# Antibody Fv design against a MarR family regulator

The target is a MarR family transcriptional regulator from Ktedonobacter.

Target sequence: MTNRQQEILEALRSKRNWTTSTFAKHLGISVAAVSKMFSRLEGQGKIQRIIDPHDRRARVIRVIQE

Starting Fv, numbered sequentially along each chain: VH: QVQLVQSGAEVKKPGASVKVSCKASGYTFTHSVMNWVRQATGQGLEWMGGMVIIVDLKGYAQKFQGRVTMTTNTAISTAYMELSSLRSEDTAVYYCVRKLLRLFSKSDSDWSAPWGQGTLVTVSS VL: QSVLTQPPSASGTPGQRVTISCSGSSSNIGSYDVSWYQQLPGTAPKLLIYSNNKRPSGVPDRFSGSKSGTSASLAIGGLQSEDEADYYCAALDDNETLATVFGGGTRLTVL

Backbone model:
Amino acid sequence: MTNRQQEILEALRSKRNWTTSTFAKHLGISVAAVSKMFSRLEGQGKIQRIIDPHDRRARVIRVIQE
Amino acid sequence: QVQLVQSGAEVKKPGASVKVSCKASGYTFTHSVMNWVRQATGQGLEWMGGMVIIVDLKGYAQKFQGRVTMTTNTAISTAYMELSSLRSEDTAVYYCVRKLLRLFSKSDSDWSAPWGQGTLVTVSS
Amino acid sequence: QSVLTQPPSASGTPGQRVTISCSGSSSNIGSYDVSWYQQLPGTAPKLLIYSNNKRPSGVPDRFSGSKSGTSASLAIGGLQSEDEADYYCAALDDNETLATVFGGGTRLTVL
């Protein structure tokens, strides 16, 4: 993994409701690429997907501290 | 200004490998996707693969899966594409192409998507 | 062969307007922005249009792009002899990770 992951994690912290689709648009890459990026970050323990308390069918990204 | 400078032309025999380099300058190397595209003489553009450098995420076109490897050395802002088991139909000009991640874009010049100058690889008996 | 479909050639006379089409699918143009590249003879391609209809700095405003559904179009107004080139459309595609798909290219001749 590159040393620049921190900038991606800071971008994810900037809003509480990022989804794969909205973050793909934000980065300018495909949804498939972000989905794999999120799976990798989740496997590293850097992020998790959580249920949106305002829409229980939606999942949003939470960055794991430390 | 943003520049992508590729390694020089190569002549290879069938069955050999080639590794093309692409040195980037004028921007933060890790803030981009680096793509590799080739073009045989008189033919169209063919995407080979790409890499989101900041998270080391790679994608290869199915046609090249198993023969292509894309790597980087971030300390010197350089991307590499290696193609193995070369055949005569791999004779082409190989390009690196940068796309800045939208998150890091600050102006229209950041969106220019510069191409390297191209590296001719000739595969002949 | 090419995932996006373009006419293989187009032509016009100086001063005319020429349109080059690009047809794709829901997995590419229907979901992602279209870019256009100009390739002059003997040179690397150069970005002409990004985000469907935006021009990078230095591209004359006689070049314009549009997108509707799964199709895109490049228009060149006030055609000039230096516009003689190959033109390629491109978009991301969901069928492979990070995939970029290209049209087969359109060779524009200025008569």

All structures here are computed models of the Fv with its target, and all binding outcomes are predictions drawn from them, not measurements.

## The CDR-H2, CDR-H3 and CDR-L3 loops

Step 1 puts isoleucine in place of VH Asp56, glutamate in place of VH Arg102 and tyrosine in place of VL Leu98. The variant ranks lower than the starting design, which remains the template, the design on which mutations are made. In the template, Asp56 has a backbone hydrogen bond with target Arg40, Leu98 rests on target Ala33, and Arg102 hydrogen-bonds to the target backbone at Lys25 and Leu27. The variant has no reliable modelled placement, so its own contacts are unknown.

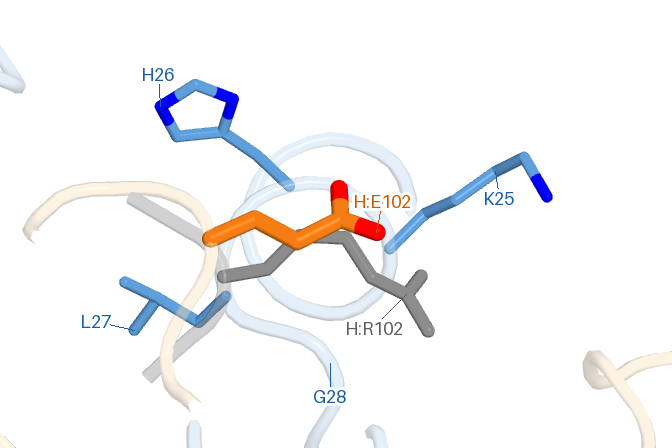
Glutamate in place of VH Arg102 near target Lys25 to Gly28, with the old side chain gray, the new one orange and target residues blue. Only one of the repeated predictions is pictured each time, with dashes for its possible hydrogen bonds; the description keeps to bonds found in a majority of the models.

Step 2, with phenylalanine in place of VH Leu57 and proline in place of VH Leu100, is predicted to destabilize the complex. Leu57 lies against target Ala33 and Lys36, while Leu100 has no consistent target contact. Proline could distort CDR-H3, but the pose is uncertain and the two effects cannot be separated.

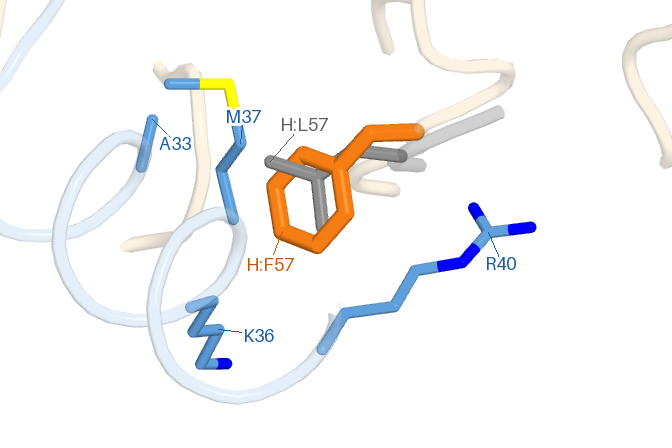
Phenylalanine in place of VH Leu57, beside target Ala33, Lys36, Met37 and Arg40.

Step 3 introduces asparagine in place of VH Arg102 and phenylalanine in place of VL Leu92, and the modelled interface deteriorates. The original residues cover target Leu27 to Ile29. Asparagine lacks arginine's reach and charge, and phenylalanine may crowd Ile29, though no dependable pose confirms either idea.

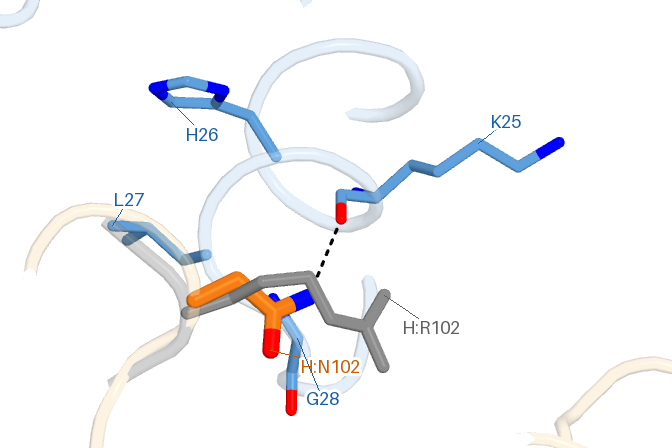
Asparagine in place of VH Arg102, near target Lys25 to Gly28.

In step 4, phenylalanine in place of VH Leu57 is the only mutation, and it is expected to hurt. This substitution alone is enough to leave the docking uncertain. A rigid ring presumably fits poorly against the helix bearing target Ala33 and Lys36.

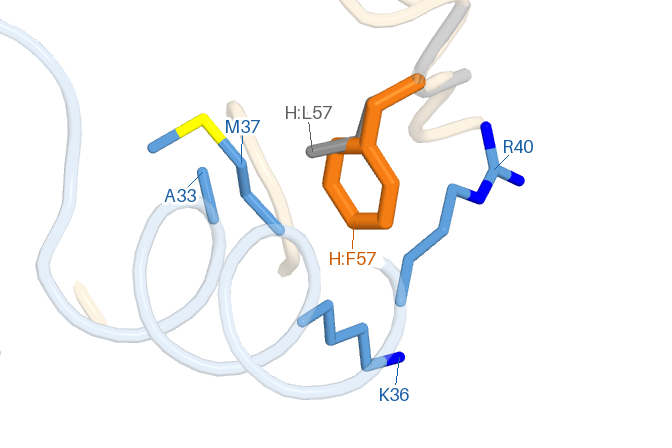
Phenylalanine in place of VH Leu57, with target Ala33, Lys36, Met37 and Arg40.

Step 5 combines histidine in place of VH Val55 with threonine in place of VL Leu92. It is predicted to impair binding and yields no trustworthy pose. Val55 touches target Met37 and Leu92 touches target Ile29, so both mutations bring polar groups to nonpolar contacts, a plausible cause.

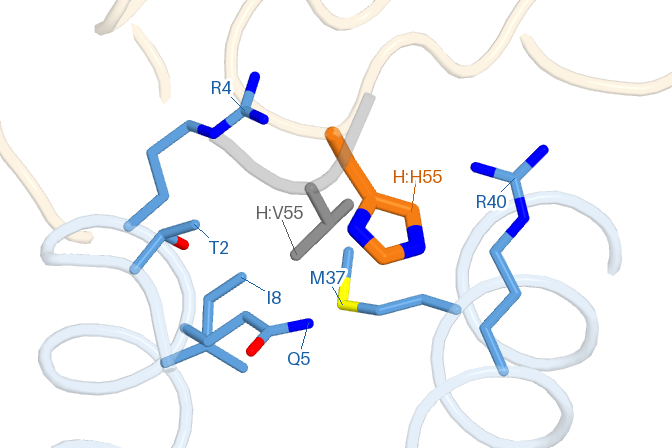
Histidine in place of VH Val55, among target Arg4, Ile8, Met37 and Arg40.

## CDR-H1 and CDR-L3

With valine in place of VH Thr30 in step 6, the modelled interface improves, and this variant becomes the template. Both residues lie against target Arg4, and exchanging a hydroxyl for a methyl may suit the aliphatic part of that side chain. Elsewhere, VH Leu57 gains contact with target Met37, while VH Arg102 loses target Gly28 and VL Thr97 loses both its contact and its hydrogen bond with target Lys36. These mixed shifts do not clearly explain the gain.

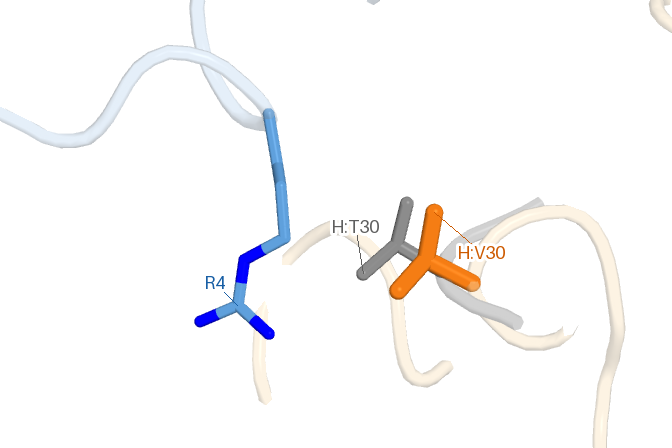
Valine in place of VH Thr30, next to target Arg4.

Step 7 places isoleucine in place of VL Thr97, and the ranking is essentially unchanged. Threonine touches target Ala33, whereas isoleucine also reaches Ala32 and Lys36. The wider contact brings no predicted benefit, so the template keeps threonine.

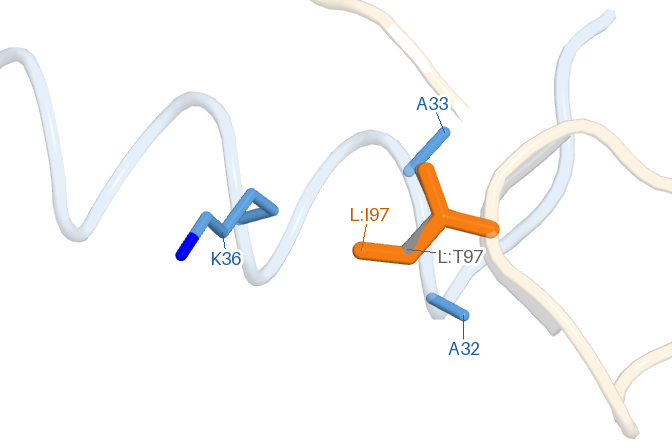
Isoleucine in place of VL Thr97, against target Ala32, Ala33 and Lys36.

## CDR-H2 and CDR-H3 across the target's helices

Step 8, alanine in place of VH Leu101, is predicted to destabilize the complex severely and leaves its arrangement unresolved. Leu101 only grazes target Leu27 and Ile29, too little to explain the loss. Its bulk may instead support the conformation of CDR-H3.

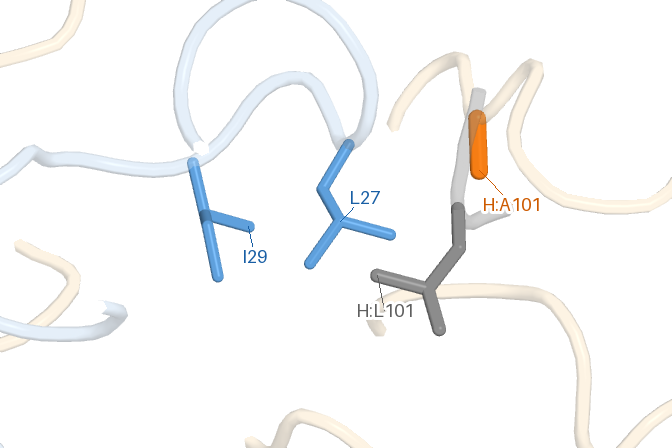
Alanine in place of VH Leu101, near target Leu27 and Ile29.

Step 9 has arginine in place of VH Ile54, phenylalanine in place of VH Leu57 and glutamate in place of VH Arg102. It ranks far lower, without a credible pose. Ile54 sits against target Arg4, Glu7 and Ile8, where arginine would replace a nonpolar contact and add positive charge near Arg4. Phenylalanine at 57 is already unfavorable alone, so the share of the other mutations is unknown.

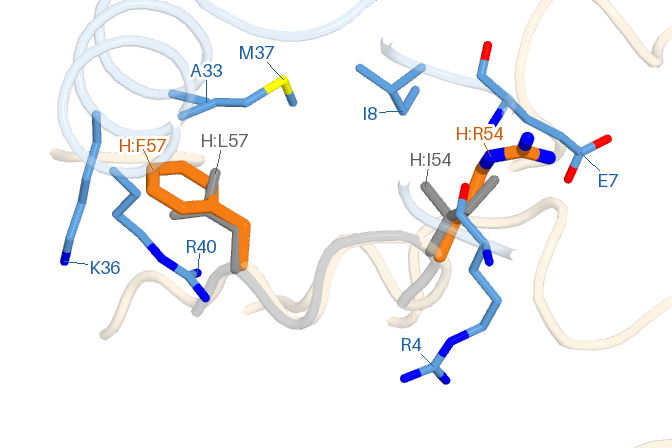
Phenylalanine in place of VH Leu57 and arginine in place of VH Ile54, laid onto the earlier design's pose near target Arg4, Ile8, Ala33 and Met37.

In step 10, tyrosine in place of VH Asp56 and glycine in place of VH Leu57 are expected to hurt greatly. Glycine removes the side chain covering target Ala33, Lys36 and Met37, and tyrosine removes a negative charge near target Arg40. Either could matter, as the variant cannot be placed with any certainty.

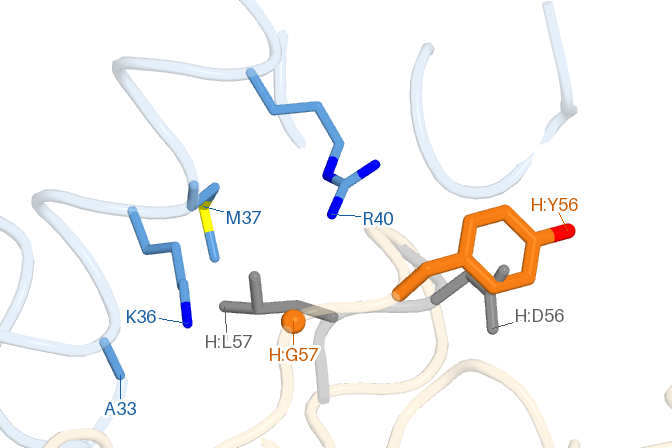
Glycine in place of VH Leu57 and tyrosine in place of VH Asp56, beside target Ala33, Lys36, Met37 and Arg40.

Step 11 brings glycine in place of VH Asp56, threonine in place of VH Leu101 and proline in place of VH Arg102. The modelled interface deteriorates sharply and no firm pose emerges. Proline has no amide hydrogen, so it could disrupt the backbone pairing of position 102 with target Leu27. Threonine also shrinks position 101, where alanine is poorly tolerated, and glycine may loosen CDR-H2.

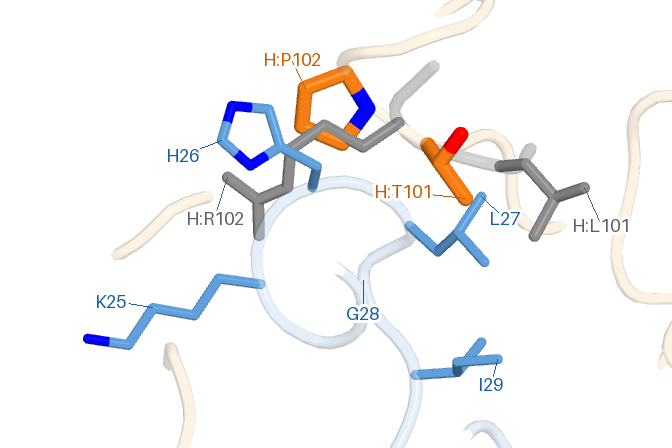
Proline in place of VH Arg102 and threonine in place of VH Leu101, along target Lys25 to Ile29.

Step 12, with tyrosine in place of VH Val55 and threonine in place of VL Leu98, is predicted to impair binding markedly. Val55 nestles against target Ile8 and Met37, a space perhaps too tight for tyrosine, and threonine offers target Ala33 less nonpolar surface than leucine does. Both are inferences from the template, since the variant's position is undetermined.

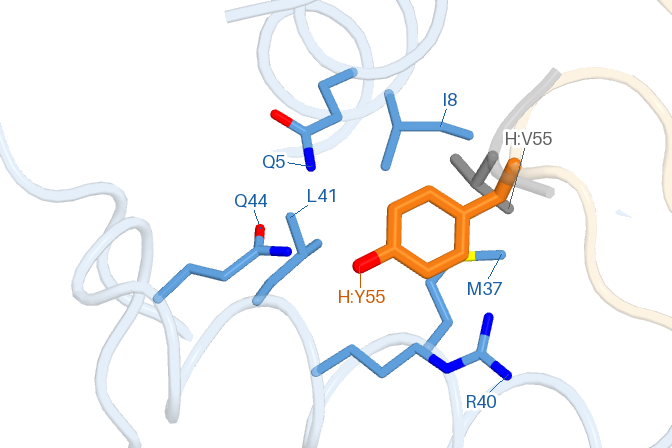
Tyrosine in place of VH Val55, among target Ile8, Met37, Arg40 and Leu41.

Step 13 pairs methionine in place of VH Leu57 with alanine in place of VH Lys58. The pair is predicted to stabilize the complex and enters the template. Methionine keeps leucine's contacts with target Ala33, Lys36 and Met37 and extends to Arg40, probably because a flexible chain can follow the helix surface. Lys58 only brushes target Lys36, whereas Ala58 forms a backbone hydrogen bond with it and may relieve repulsion between like charges. VH Asp56 also gains a salt bridge to target Arg4, VH Ile53 gains a backbone hydrogen bond to it, and VL Thr97 touches target Lys36 again. Neither mutation can be credited alone.

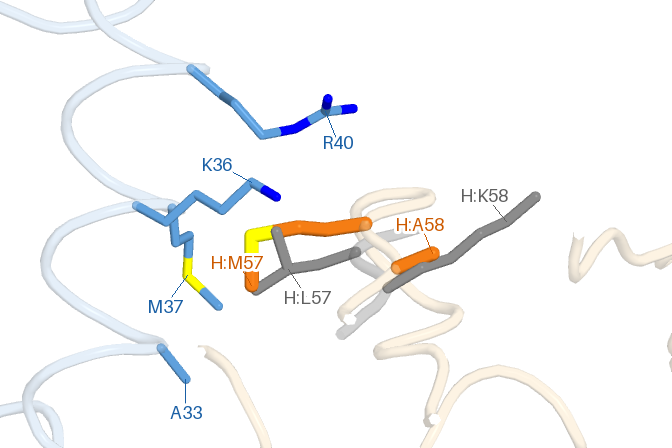
Methionine in place of VH Leu57 and alanine in place of VH Lys58, against target Ala33, Lys36, Met37 and Arg40.

## Around the target's Gly28 loop and Met37

Step 14 introduces glutamate in place of VH Val55, phenylalanine in place of VH Arg102 and threonine in place of VL Asp94. The variant ranks much lower and lacks a well-defined pose. Glutamate would put a charge against target Met37, and phenylalanine cannot make arginine's side-chain hydrogen bond to the backbone of target Lys25. Asp94 only skims target Ser30 to Ala32, and its role here is unclear.

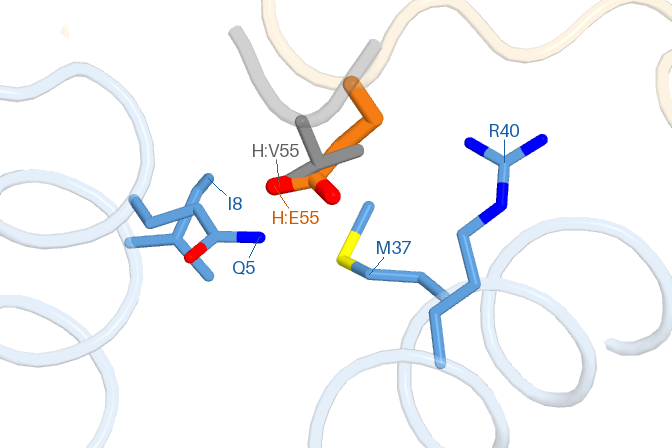
Glutamate in place of VH Val55, near target Gln5, Ile8, Met37 and Arg40.

In step 15, lysine in place of VH Arg102 is expected neither to help nor to hurt appreciably, and arginine stays. Lysine preserves the contact and backbone pairing with target Leu27 but loses the hydrogen bond to Lys25 and the contact with His26. Those interactions therefore seem dispensable. A long, positive side chain may be what suits this helix end, where backbone carbonyls are exposed.

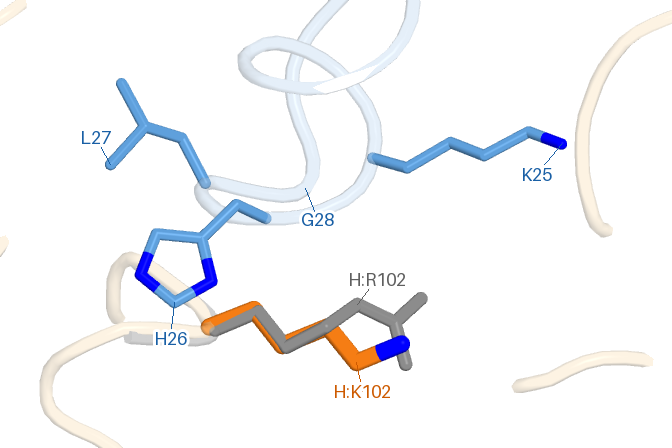
Lysine in place of VH Arg102, beside target Lys25 to Gly28.

Step 16 has proline in place of VH Ile54, tyrosine in place of VH Ala58 and phenylalanine in place of VL Leu92. It is predicted to destabilize the complex strongly. Proline retains target Ile8 but loses Arg4, and tyrosine keeps the backbone hydrogen bond to target Lys36. Phenylalanine spreads from target Ile29 onto Gly28 and Ser30. VH Arg102 now touches Gly28 too, while VH Lys99 loses its hydrogen bond to that residue's backbone. The added contacts evidently do not offset the losses or any strain from proline.

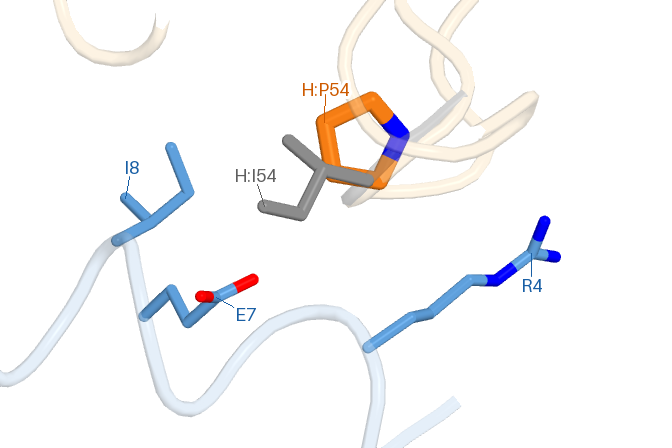
Proline in place of VH Ile54, near target Arg4, Glu7 and Ile8.

Step 17, leucine in place of VH Lys99, ranks far lower, and the model no longer settles on a pose. Leucine cannot donate lysine's hydrogen bond to the backbone of target Gly28. That bond, or lysine's role in shaping CDR-H3, appears important in this template.

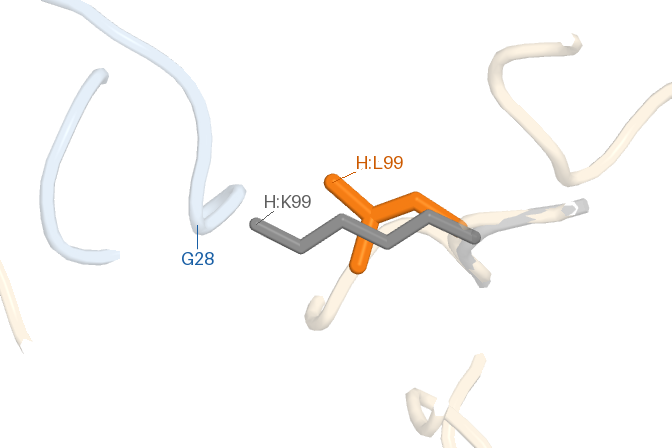
Leucine in place of VH Lys99, near target Gly28.

## CDR-H1 and CDR-H2 at target Arg4 and Glu7

Step 18 puts tryptophan in place of VH Val30, leucine in place of VH Val52 and aspartate in place of VH Ala58. Together they are predicted to improve binding, and all are kept. Val30 has only marginal contact with target Arg4 in the template, whereas tryptophan lies against it and hydrogen-bonds to target Glu7, as suits a broad ring with an NH donor. Leu52 lightly touches target Ile29 as well as Met37. Asp58 gives up the backbone hydrogen bond to target Lys36, though its charge may complement that lysine.

VH framework residue Thr74 now contacts and hydrogen-bonds to Arg4, and VL Asp94 gains a bond to the backbone of target Ala32. VH His31 no longer presses against Glu7 but keeps its hydrogen bond. Tryptophan makes the most visible new contacts, but its effect is not isolated.

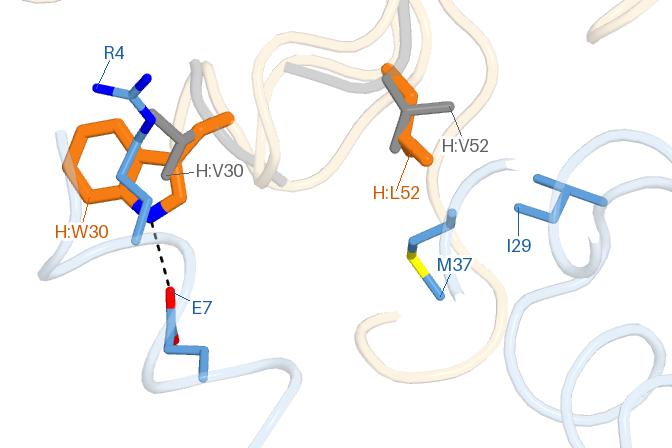
Tryptophan in place of VH Val30 and leucine in place of VH Val52, with target Arg4, Glu7, Ile29 and Met37.

## What the target favors

The step 18 design is the best overall. It ranks far higher than the start, has a confidently predicted interface, and carries Trp30, Leu52, Met57 and Asp58 in VH, with VL unchanged.

Final Fv: VH: QVQLVQSGAEVKKPGASVKVSCKASGYTFWHSVMNWVRQATGQGLEWMGGMLIIVDMDGYAQKFQGRVTMTTNTAISTAYMELSSLRSEDTAVYYCVRKLLRLFSKSDSDWSAPWGQGTLVTVSS VL: QSVLTQPPSASGTPGQRVTISCSGSSSNIGSYDVSWYQQLPGTAPKLLIYSNNKRPSGVPDRFSGSKSGTSASLAIGGLQSEDEADYYCAALDDNETLATVFGGGTRLTVL

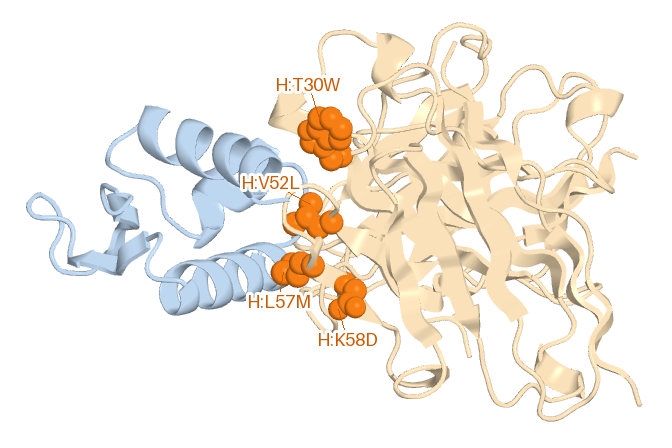
The whole final complex, with the target pale blue, the binder pale orange and side chains that differ from the start as orange spheres.

At target Arg4, Glu7 and Ile8, the predictions favor nonpolar surface combined with polar partners. VH Trp30, Ile54 and Phe104 supply the surface, Trp30 and His31 hydrogen-bond to Glu7, and Asp56 and Thr74 engage Arg4. Along the target helix from Ala33 to Arg40, they favor a compact hydrophobe at VH 55, a flexible one at VH 57 and leucine at VL 98. The higher-ranking designs also lack a positive charge at VH 58, near target Lys36.

From target Lys25 to Ala32, recognition relies heavily on the target's backbone, which VH Arg102 and Leu103 and VL Tyr32 and Asp94 all bond to, while VL Leu92 covers Ile29. The predictions favor arginine or lysine at VH 102, and retaining VH Lys99 and Leu101 even though neither is a prominent contact in the final model.

The clearest mutations to avoid are phenylalanine at VH 57, alanine at VH 101 and leucine at VH 99, each unfavorable alone. Prolines in these VH loops, bulky or charged residues at VH 55 and loss of VH Asp56 also accompany lower rankings, but only in combinations, so the case against them is less certain.